# Side-chain swaps in a nanobody designed against a Streptomyces AMP-binding protein

Target, an AMP-binding protein from Streptomyces (possibly a single domain): MNHGDPRTLTFLFEECARRLPGHAALEFEGELLSYGELNRSASRLDHFLRNSGGVRPDDRVAILVRRPPDVVIAMLATLKAGGAYVPLDPDNPPGVTQRIVEDVAPKGVAVEHRAIVNTLMWRNS

Starting nanobody (VHH): QVQLVESGGALVQPGGSLRLSCAASGFSISDANLRWYRQAPGKEREWVAGMLSFPGGPSYEDSVKGRFTISRDDARNTVYLQMNSLKPEDTAVYYCNVGSGGNYWGQGTQVTVSS

A model of the two together, with the target as the first chain:
């Protein structure tokens, strides 16, 4: 099965979320995250990426998010929007991160912002 | 010391309402993943509602959608579950679960819906 097929990847996840919303999809540090939680969170971020971020199919979205469950949500949201994600290591020196962003030239960079529900700070490249 | 204390469980008649509270101490809920679970006698504990910090917003099990509302009060460091239009099948011990650099559970509060 082609890993890059958006219909296959997002369809299978969305079907699990529809059929088994309360079942665990991810475990991190003893915490269980359900299919329903991940799918709804990813759909909210997908909506933001498309409508506020201007993300179009095949756009690259850099992800600068620290917690692994949040990275999964950002990756799913990017796939739902039809884009390609580029995970960035928040522990890299700023110069390394800047060089990667310059080389990849993503549509924008999704950055976690703790003071608001929406954690996206969008930066065009 | 991290602590979660649920309260608000009671005996109510079908169609009634209750508001459950889960008071957290020893950490802030502002960046935490917040959940309610329930466990009926002889059954497995089941997820009821959740609110993940990133990007936020509530999620619900289908059987409670439209009747239950999860919410938070960051100033009081408390999670709520507003339960309306209660049914006998909602009878359970309700547990608060909070993920914040760890996985924490309260001891539960009993909700009984019976005529």

The target site comprised a strand (E31–S34), neighboring loops, and a helical surface mixing charged residues (E37, R40, R44, D70) with nonpolar ones (L38, L45, F48, I73). In the starting binder, CDR1 and CDR3 met the strand region, framework W47 lay against target P21, G22 and E37, and CDR2 covered the helices.

All structures and binding effects described here were inferred by computation, not observed. Numbering is sequential along each chain and follows no antibody scheme. Every swap was made in the binder, starting from the baseline, the best design up to that point.

## The CDR2 tip and the strand-facing side of CDR1

With S53→R/F54→G, binding to the target was predicted to improve. S53 had no stable partner, whereas R53 formed a salt bridge with target D70, despite the nearby positive charge of target R67. G54 gave up the phenylalanine's contacts with target L45, D70 and I73. Binder G56 moved its backbone hydrogen bond from target R44 to R40, binder S59 shifted from target R40 to G36, and binder P55 left target S41. The salt bridge may have outweighed the lost packing, although neither swap was isolated. This variant became the baseline.

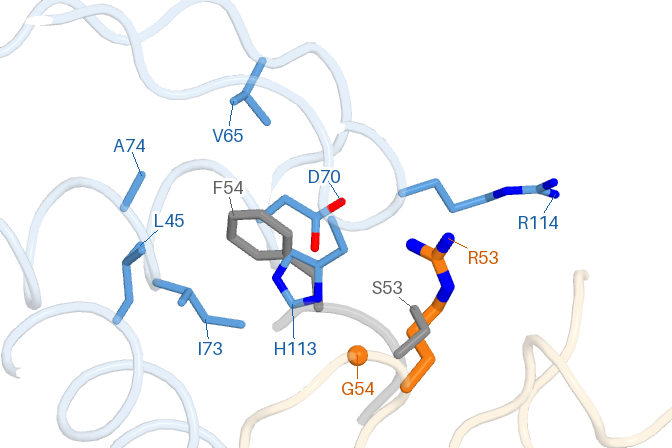
S53→R/F54→G, with old side chains in gray, new ones in orange, and target residues including L45, D70 and I73 in blue. Only one of the repeated predictions is pictured each time, with dashes for its possible hydrogen bonds; only those that persist from model to model count as bonds in the text.

N33→Y/L34→M/P55→L was computed to be strongly unfavorable for binding and was discarded. In the baseline, N33 had hydrogen-bonded to target E31, L34 had grazed target E37, and P55 had rested on target R44. The variant could not be placed reliably, so crowding of target E31 by the tyrosine remained only a possibility.

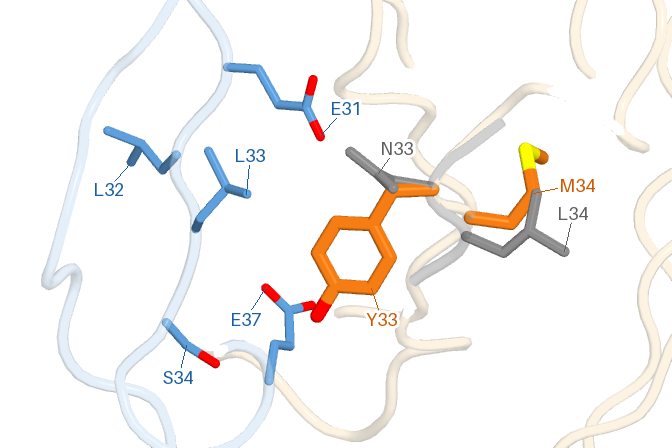
N33→Y/L34→M overlaid on the baseline pose, beside target E31–S34 and E37.

R35→Y/G101→K gave what was likely a far poorer binder than the baseline, which was retained. R35 had formed salt bridges with target E31 and E37 and a hydrogen bond to the target L32 backbone, while G101 had scarcely reached target E29. No dependable complex emerged, plausibly because neutral tyrosine could not balance those carboxylates.

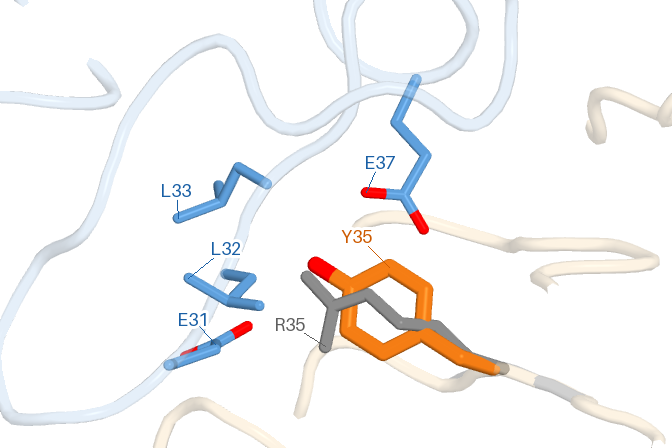
R35→Y overlaid on the baseline pose, with target E31, L32 and E37.

## CDR2 along the helices, with its neighbors

With R53→F/G57→N, binding was expected to be much poorer, and the baseline stood. Phenylalanine could not reproduce the salt bridge from R53 to target D70, and asparagine added a side chain where G57 had skimmed target R40. Either could have contributed, but the variant's position was too uncertain to tell.

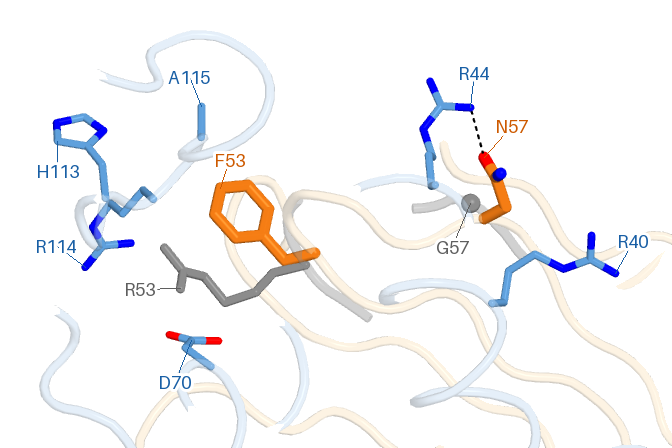
R53→F/G57→N near target R40, R44 and D70.

L34→W/L52→R/G57→S was predicted to be highly unfavorable and was not kept. L34 and G57 had been marginal to the interface, but L52 had nestled against target L33, L38 and E37. A charge in that partly nonpolar spot may have been costly, although no trustworthy arrangement was obtained to show it.

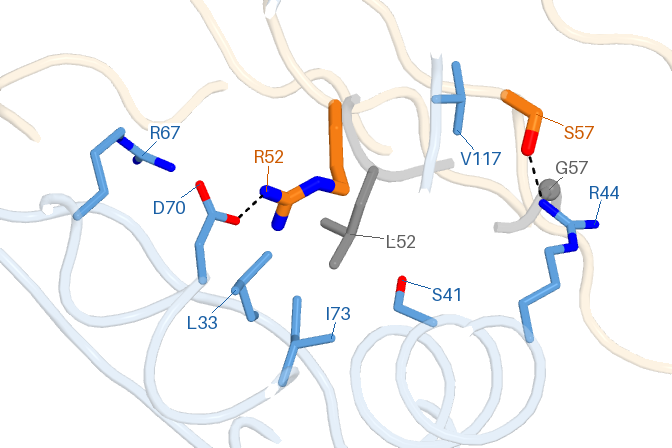
L52→R/G57→S with target L33, S41, R44 and D70.

L52→I/G56→L/G99→E yielded a much weaker predicted binder, leaving the baseline unchanged. Isoleucine altered the shape presented to target L33 and L38, leucine replaced a flexible glycine whose backbone bonded to target R40, and glutamate brought negative charge near target E31. Without a settled binding mode, these possible penalties could not be separated.

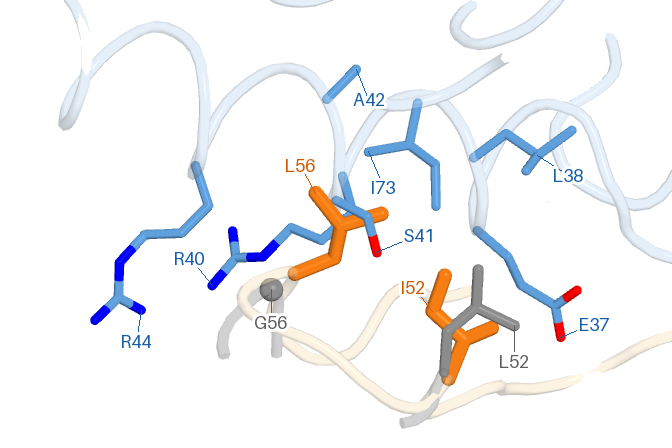
L52→I/G56→L superimposed on the baseline pose, near target E37, L38 and R40.

With L52→H/N103→D, modelled binding fell sharply, and both swaps were dropped. Histidine made the leucine's packing position more polar. N103 had hydrogen-bonded to the target G30 backbone and lain against target E31, which could repel an aspartate. The new contacts could not be assigned with confidence.

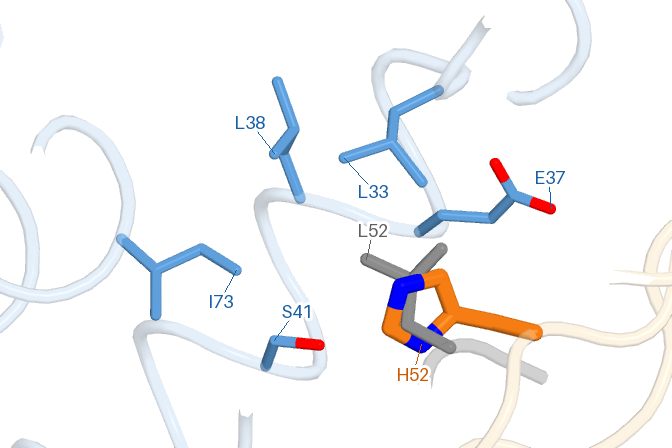
L52→H beside target L33, E37 and L38.

R35→S/G50→K/S59→T was very unfavorable for computed binding and was set aside. Serine lacked the reach and charge behind the R35 salt bridges, a plausible reason why no clear pose was found. G50 had also lightly touched target E37, and S59 had hydrogen-bonded to that residue's backbone, so the added bulk may have mattered too.

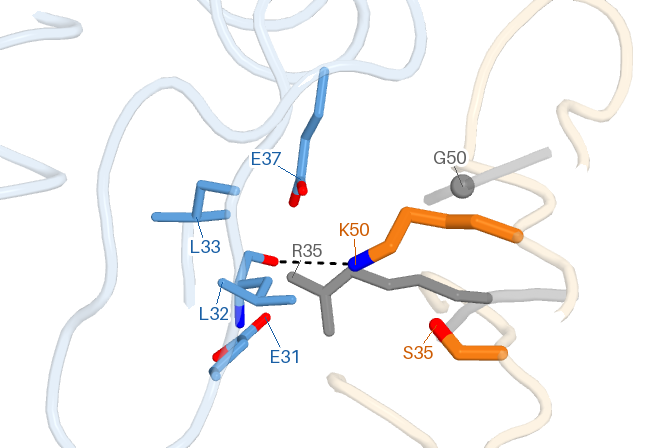
R35→S/G50→K with target E31, L32, L33 and E37.

G57→E/G99→Y produced a binder predicted to be far poorer than the baseline and was not adopted. Both glycines had made only glancing contact. E57 now lay against target R40 and R44, forming a salt bridge with the former, while Y99 hydrogen-bonded to target E29 and leaned on target E31. However, binder L52 lost target L38, binder G56 lost its bond to target R40, and binder N103 no longer packed against target G30. The new interactions apparently came at the expense of the existing fit.

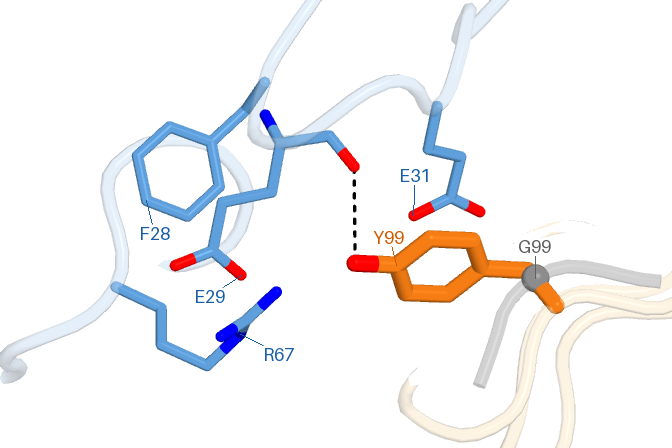
G99→Y among target F28, E29, E31 and R67.

With L52→K/G57→R/P58→A, binding was expected to deteriorate greatly, so the baseline was kept. The variant had no well-defined placement. Lysine put a charge where leucine had packed, arginine risked repulsion from target R40, and alanine may have loosened the backbone through which P58 had bonded to that same residue.

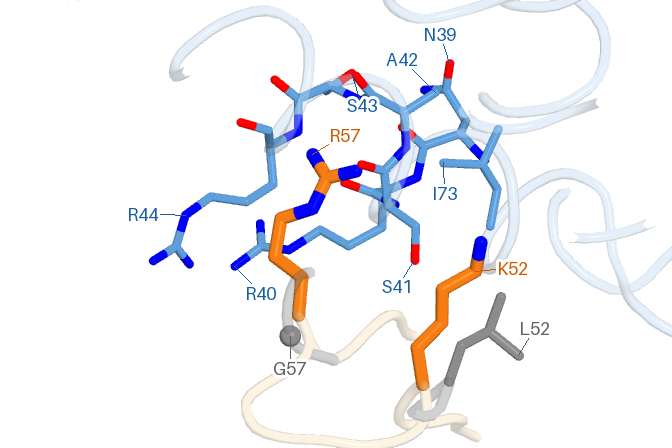
L52→K/G57→R laid onto the baseline pose, with target R40, S41 and R44.

## The acidic patch and the adjoining helix

R35→W/G50→K/P58→E was modelled as severely unfavorable and went no further. Tryptophan removed the charge that had paired with target E31 and E37, and lysine at nearby binder position 50 evidently did not rescue the combination. The proline bonded to target R40 was also replaced. No reliable geometry was available to apportion the loss.

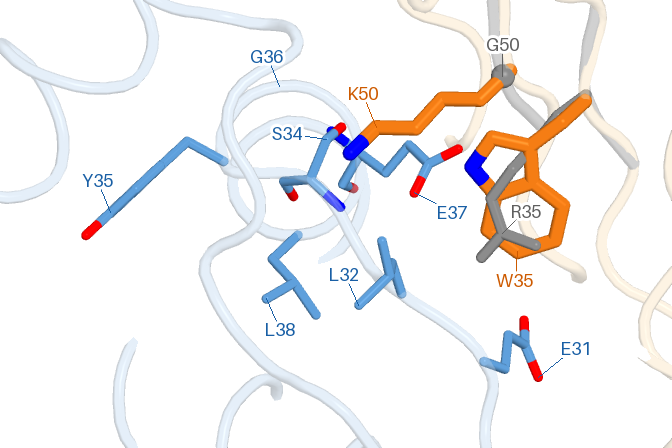
R35→W/G50→K overlaid on the baseline pose, near target E31, S34 and E37.

R35→Y/L52→T/P58→E was likewise expected to make a far weaker binder, and the baseline remained. Its contacts were unresolved. Along with losing the R35 salt bridges, it offered less nonpolar surface to target L33 and L38. Any attraction between binder E58 and target R40 seemed insufficient to compensate.

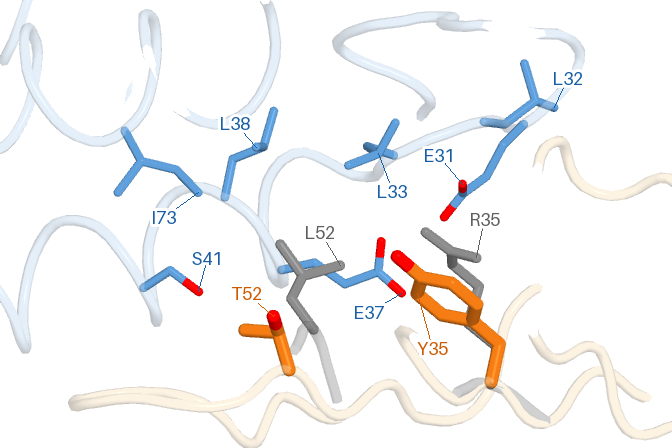
R35→Y/L52→T superimposed on the baseline pose, with target E31, L33, E37 and L38.

With N33→R/P58→D, predicted binding was much worse, and the pair was rejected. N33 had bonded to target E31 and the P58 backbone to target R40, so both new charges looked complementary. Yet no convincing complex formed, suggesting that side-chain size or backbone shape outweighed charge matching at one or both positions.

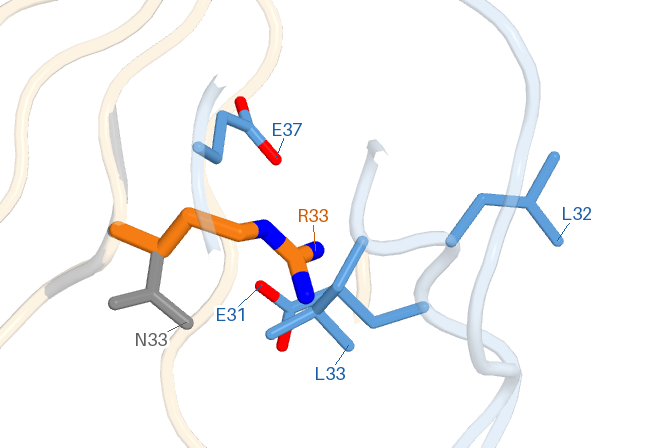
N33→R laid onto the baseline pose, beside target E31, L33 and E37.

L34→T/L52→I/G54→R was calculated to be markedly unfavorable and was not carried forward. Of the replaced residues, only L52 had made substantial contact, with target L33, E37 and L38. Isoleucine's branching may have fitted poorly there, but the variant's orientation was uncertain and the other swaps could not be excluded.

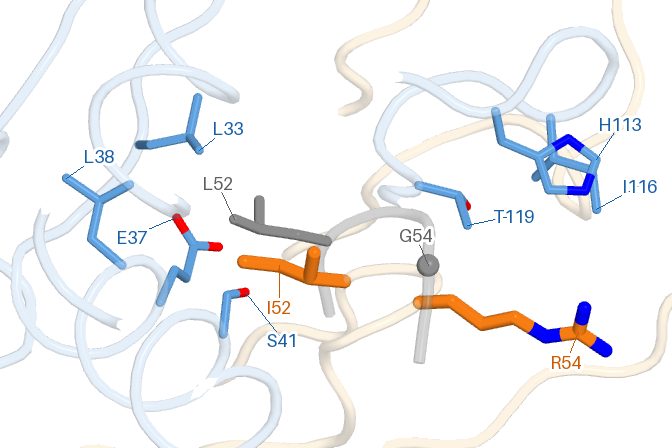
L52→I/G54→R with target L33, E37, L38 and H113.

N33→H/L52→Y/S59→H gave a far poorer modelled binder, so the baseline again stood. Rings replaced smaller side chains that had fitted against target E31, L38 and G36, respectively. Crowding was a reasonable inference, though no credible pose supported it directly.

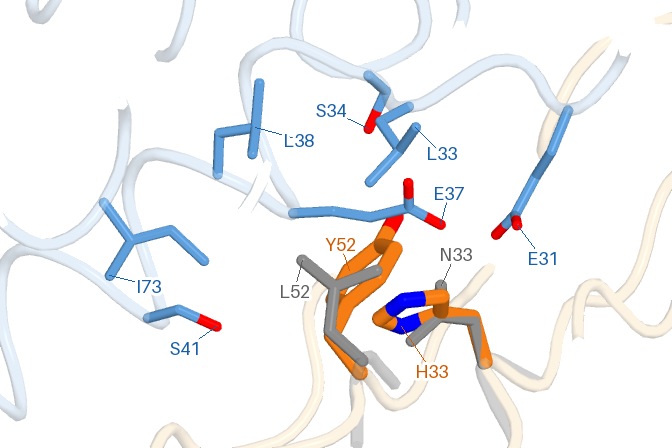
N33→H/L52→Y overlaid on the baseline pose, near target E31, L33, E37 and L38.

## The helical face and the strand edge

With I29→V/G54→F/P55→F, binding was predicted to be better. Unlike G54, the restored F54 engaged target L45, V65, D70 and I73, and its backbone bonded to target S41. F55 kept the proline's interactions with target R44, extended onto target L45 and F48, and added a backbone bond to target S41. The binder G56 hydrogen bond returned from target R40 to R44, and binder S59 left target G36. Binder position 29 made no lasting contact before or after. Aromatic coverage of the nonpolar surface probably helped, although no swap was tested alone. This variant became the baseline.

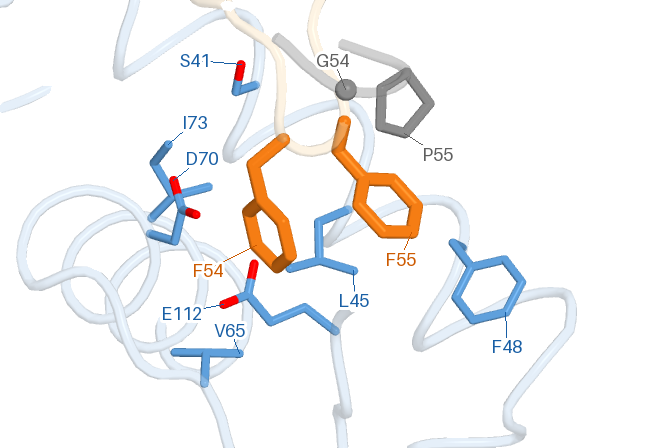
G54→F/P55→F with target S41, L45, F48, V65 and I73.

N33→E/G99→E was predicted to be strongly unfavorable relative to the new baseline and was dropped. N33 had hydrogen-bonded to target E31, and G99 had lain just within reach of it. Repulsion among clustered carboxylates could explain why the variant found no definite position.

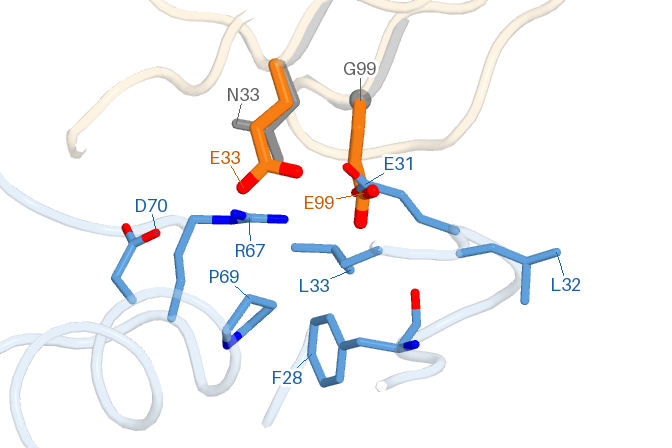
N33→E/G99→E laid onto the baseline pose, with target F28, E31 and R67.

L52→V/F55→E made what was computed to be a much poorer binder and was not retained. Valine shortened the side chain that had reached target L33 and L38, while glutamate replaced the ring covering target L45 and F48. Lost nonpolar packing was a likely cause, although the new contacts could not be established.

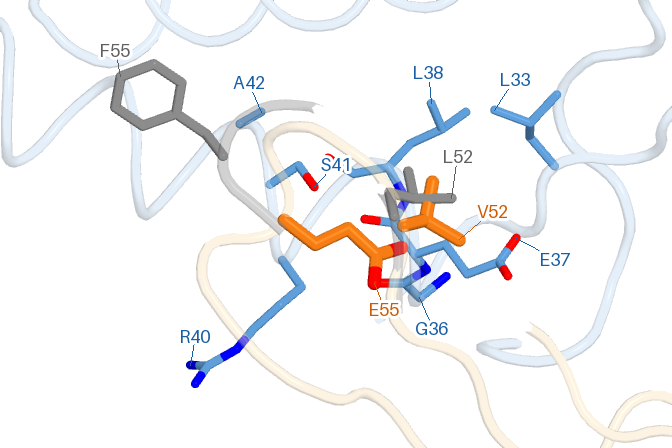
L52→V/F55→E superimposed on the baseline pose, near target L33, L38 and S41.

## The interface as a whole

The best design overall had this sequence: QVQLVESGGALVQPGGSLRLSCAASGFSVSDANLRWYRQAPGKEREWVAGMLRFFGGPSYEDSVKGRFTISRDDARNTVYLQMNSLKPEDTAVYYCNVGSGGNYWGQGTQVTVSS

It differed from the start by I29→V/S53→R/P55→F, with F54 removed and later restored. It was predicted to bind far better than the starting nanobody, and its interface was modelled with confidence.

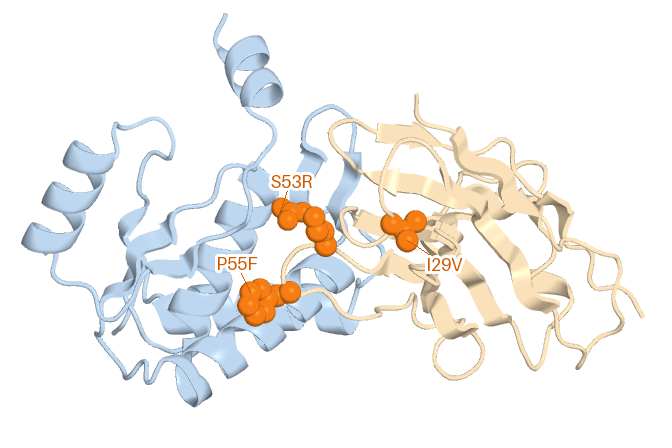
The final complex, with the target in pale blue, the binder in pale orange, and the side chains changed by I29→V/S53→R/P55→F as orange spheres.

Around the target's acidic strand region, the predictions favored a long cation flanked by compact, neutral polar groups. Binder R35 bridged target E31 and E37, while binder N33 and N103 hydrogen-bonded to target E31 and the G30 backbone, respectively. Framework W47, never varied, added packing and a hydrogen bond to target E37.

Across the helices, they favored leucine at binder position 52 against target L33 and L38, arginine at 53 paired with target D70 and E112, and phenylalanines at 54 and 55 over target L45, F48, V65 and I73. The following binder residues, G56, G57 and P58, were best left intact, perhaps because they shaped a backbone that bonded to target R44 and R40.

The predictions disfavored every variant that replaced binder N33, R35 or L52, placed an acid near target E31, or added side chains at binder G50, G56, G57 or G99. Because swaps always came in groups, these cautions apply most firmly to the combinations tried. Overall, the predictions favored extending ionic and aromatic contact at the CDR2 tip while preserving the close fit around it.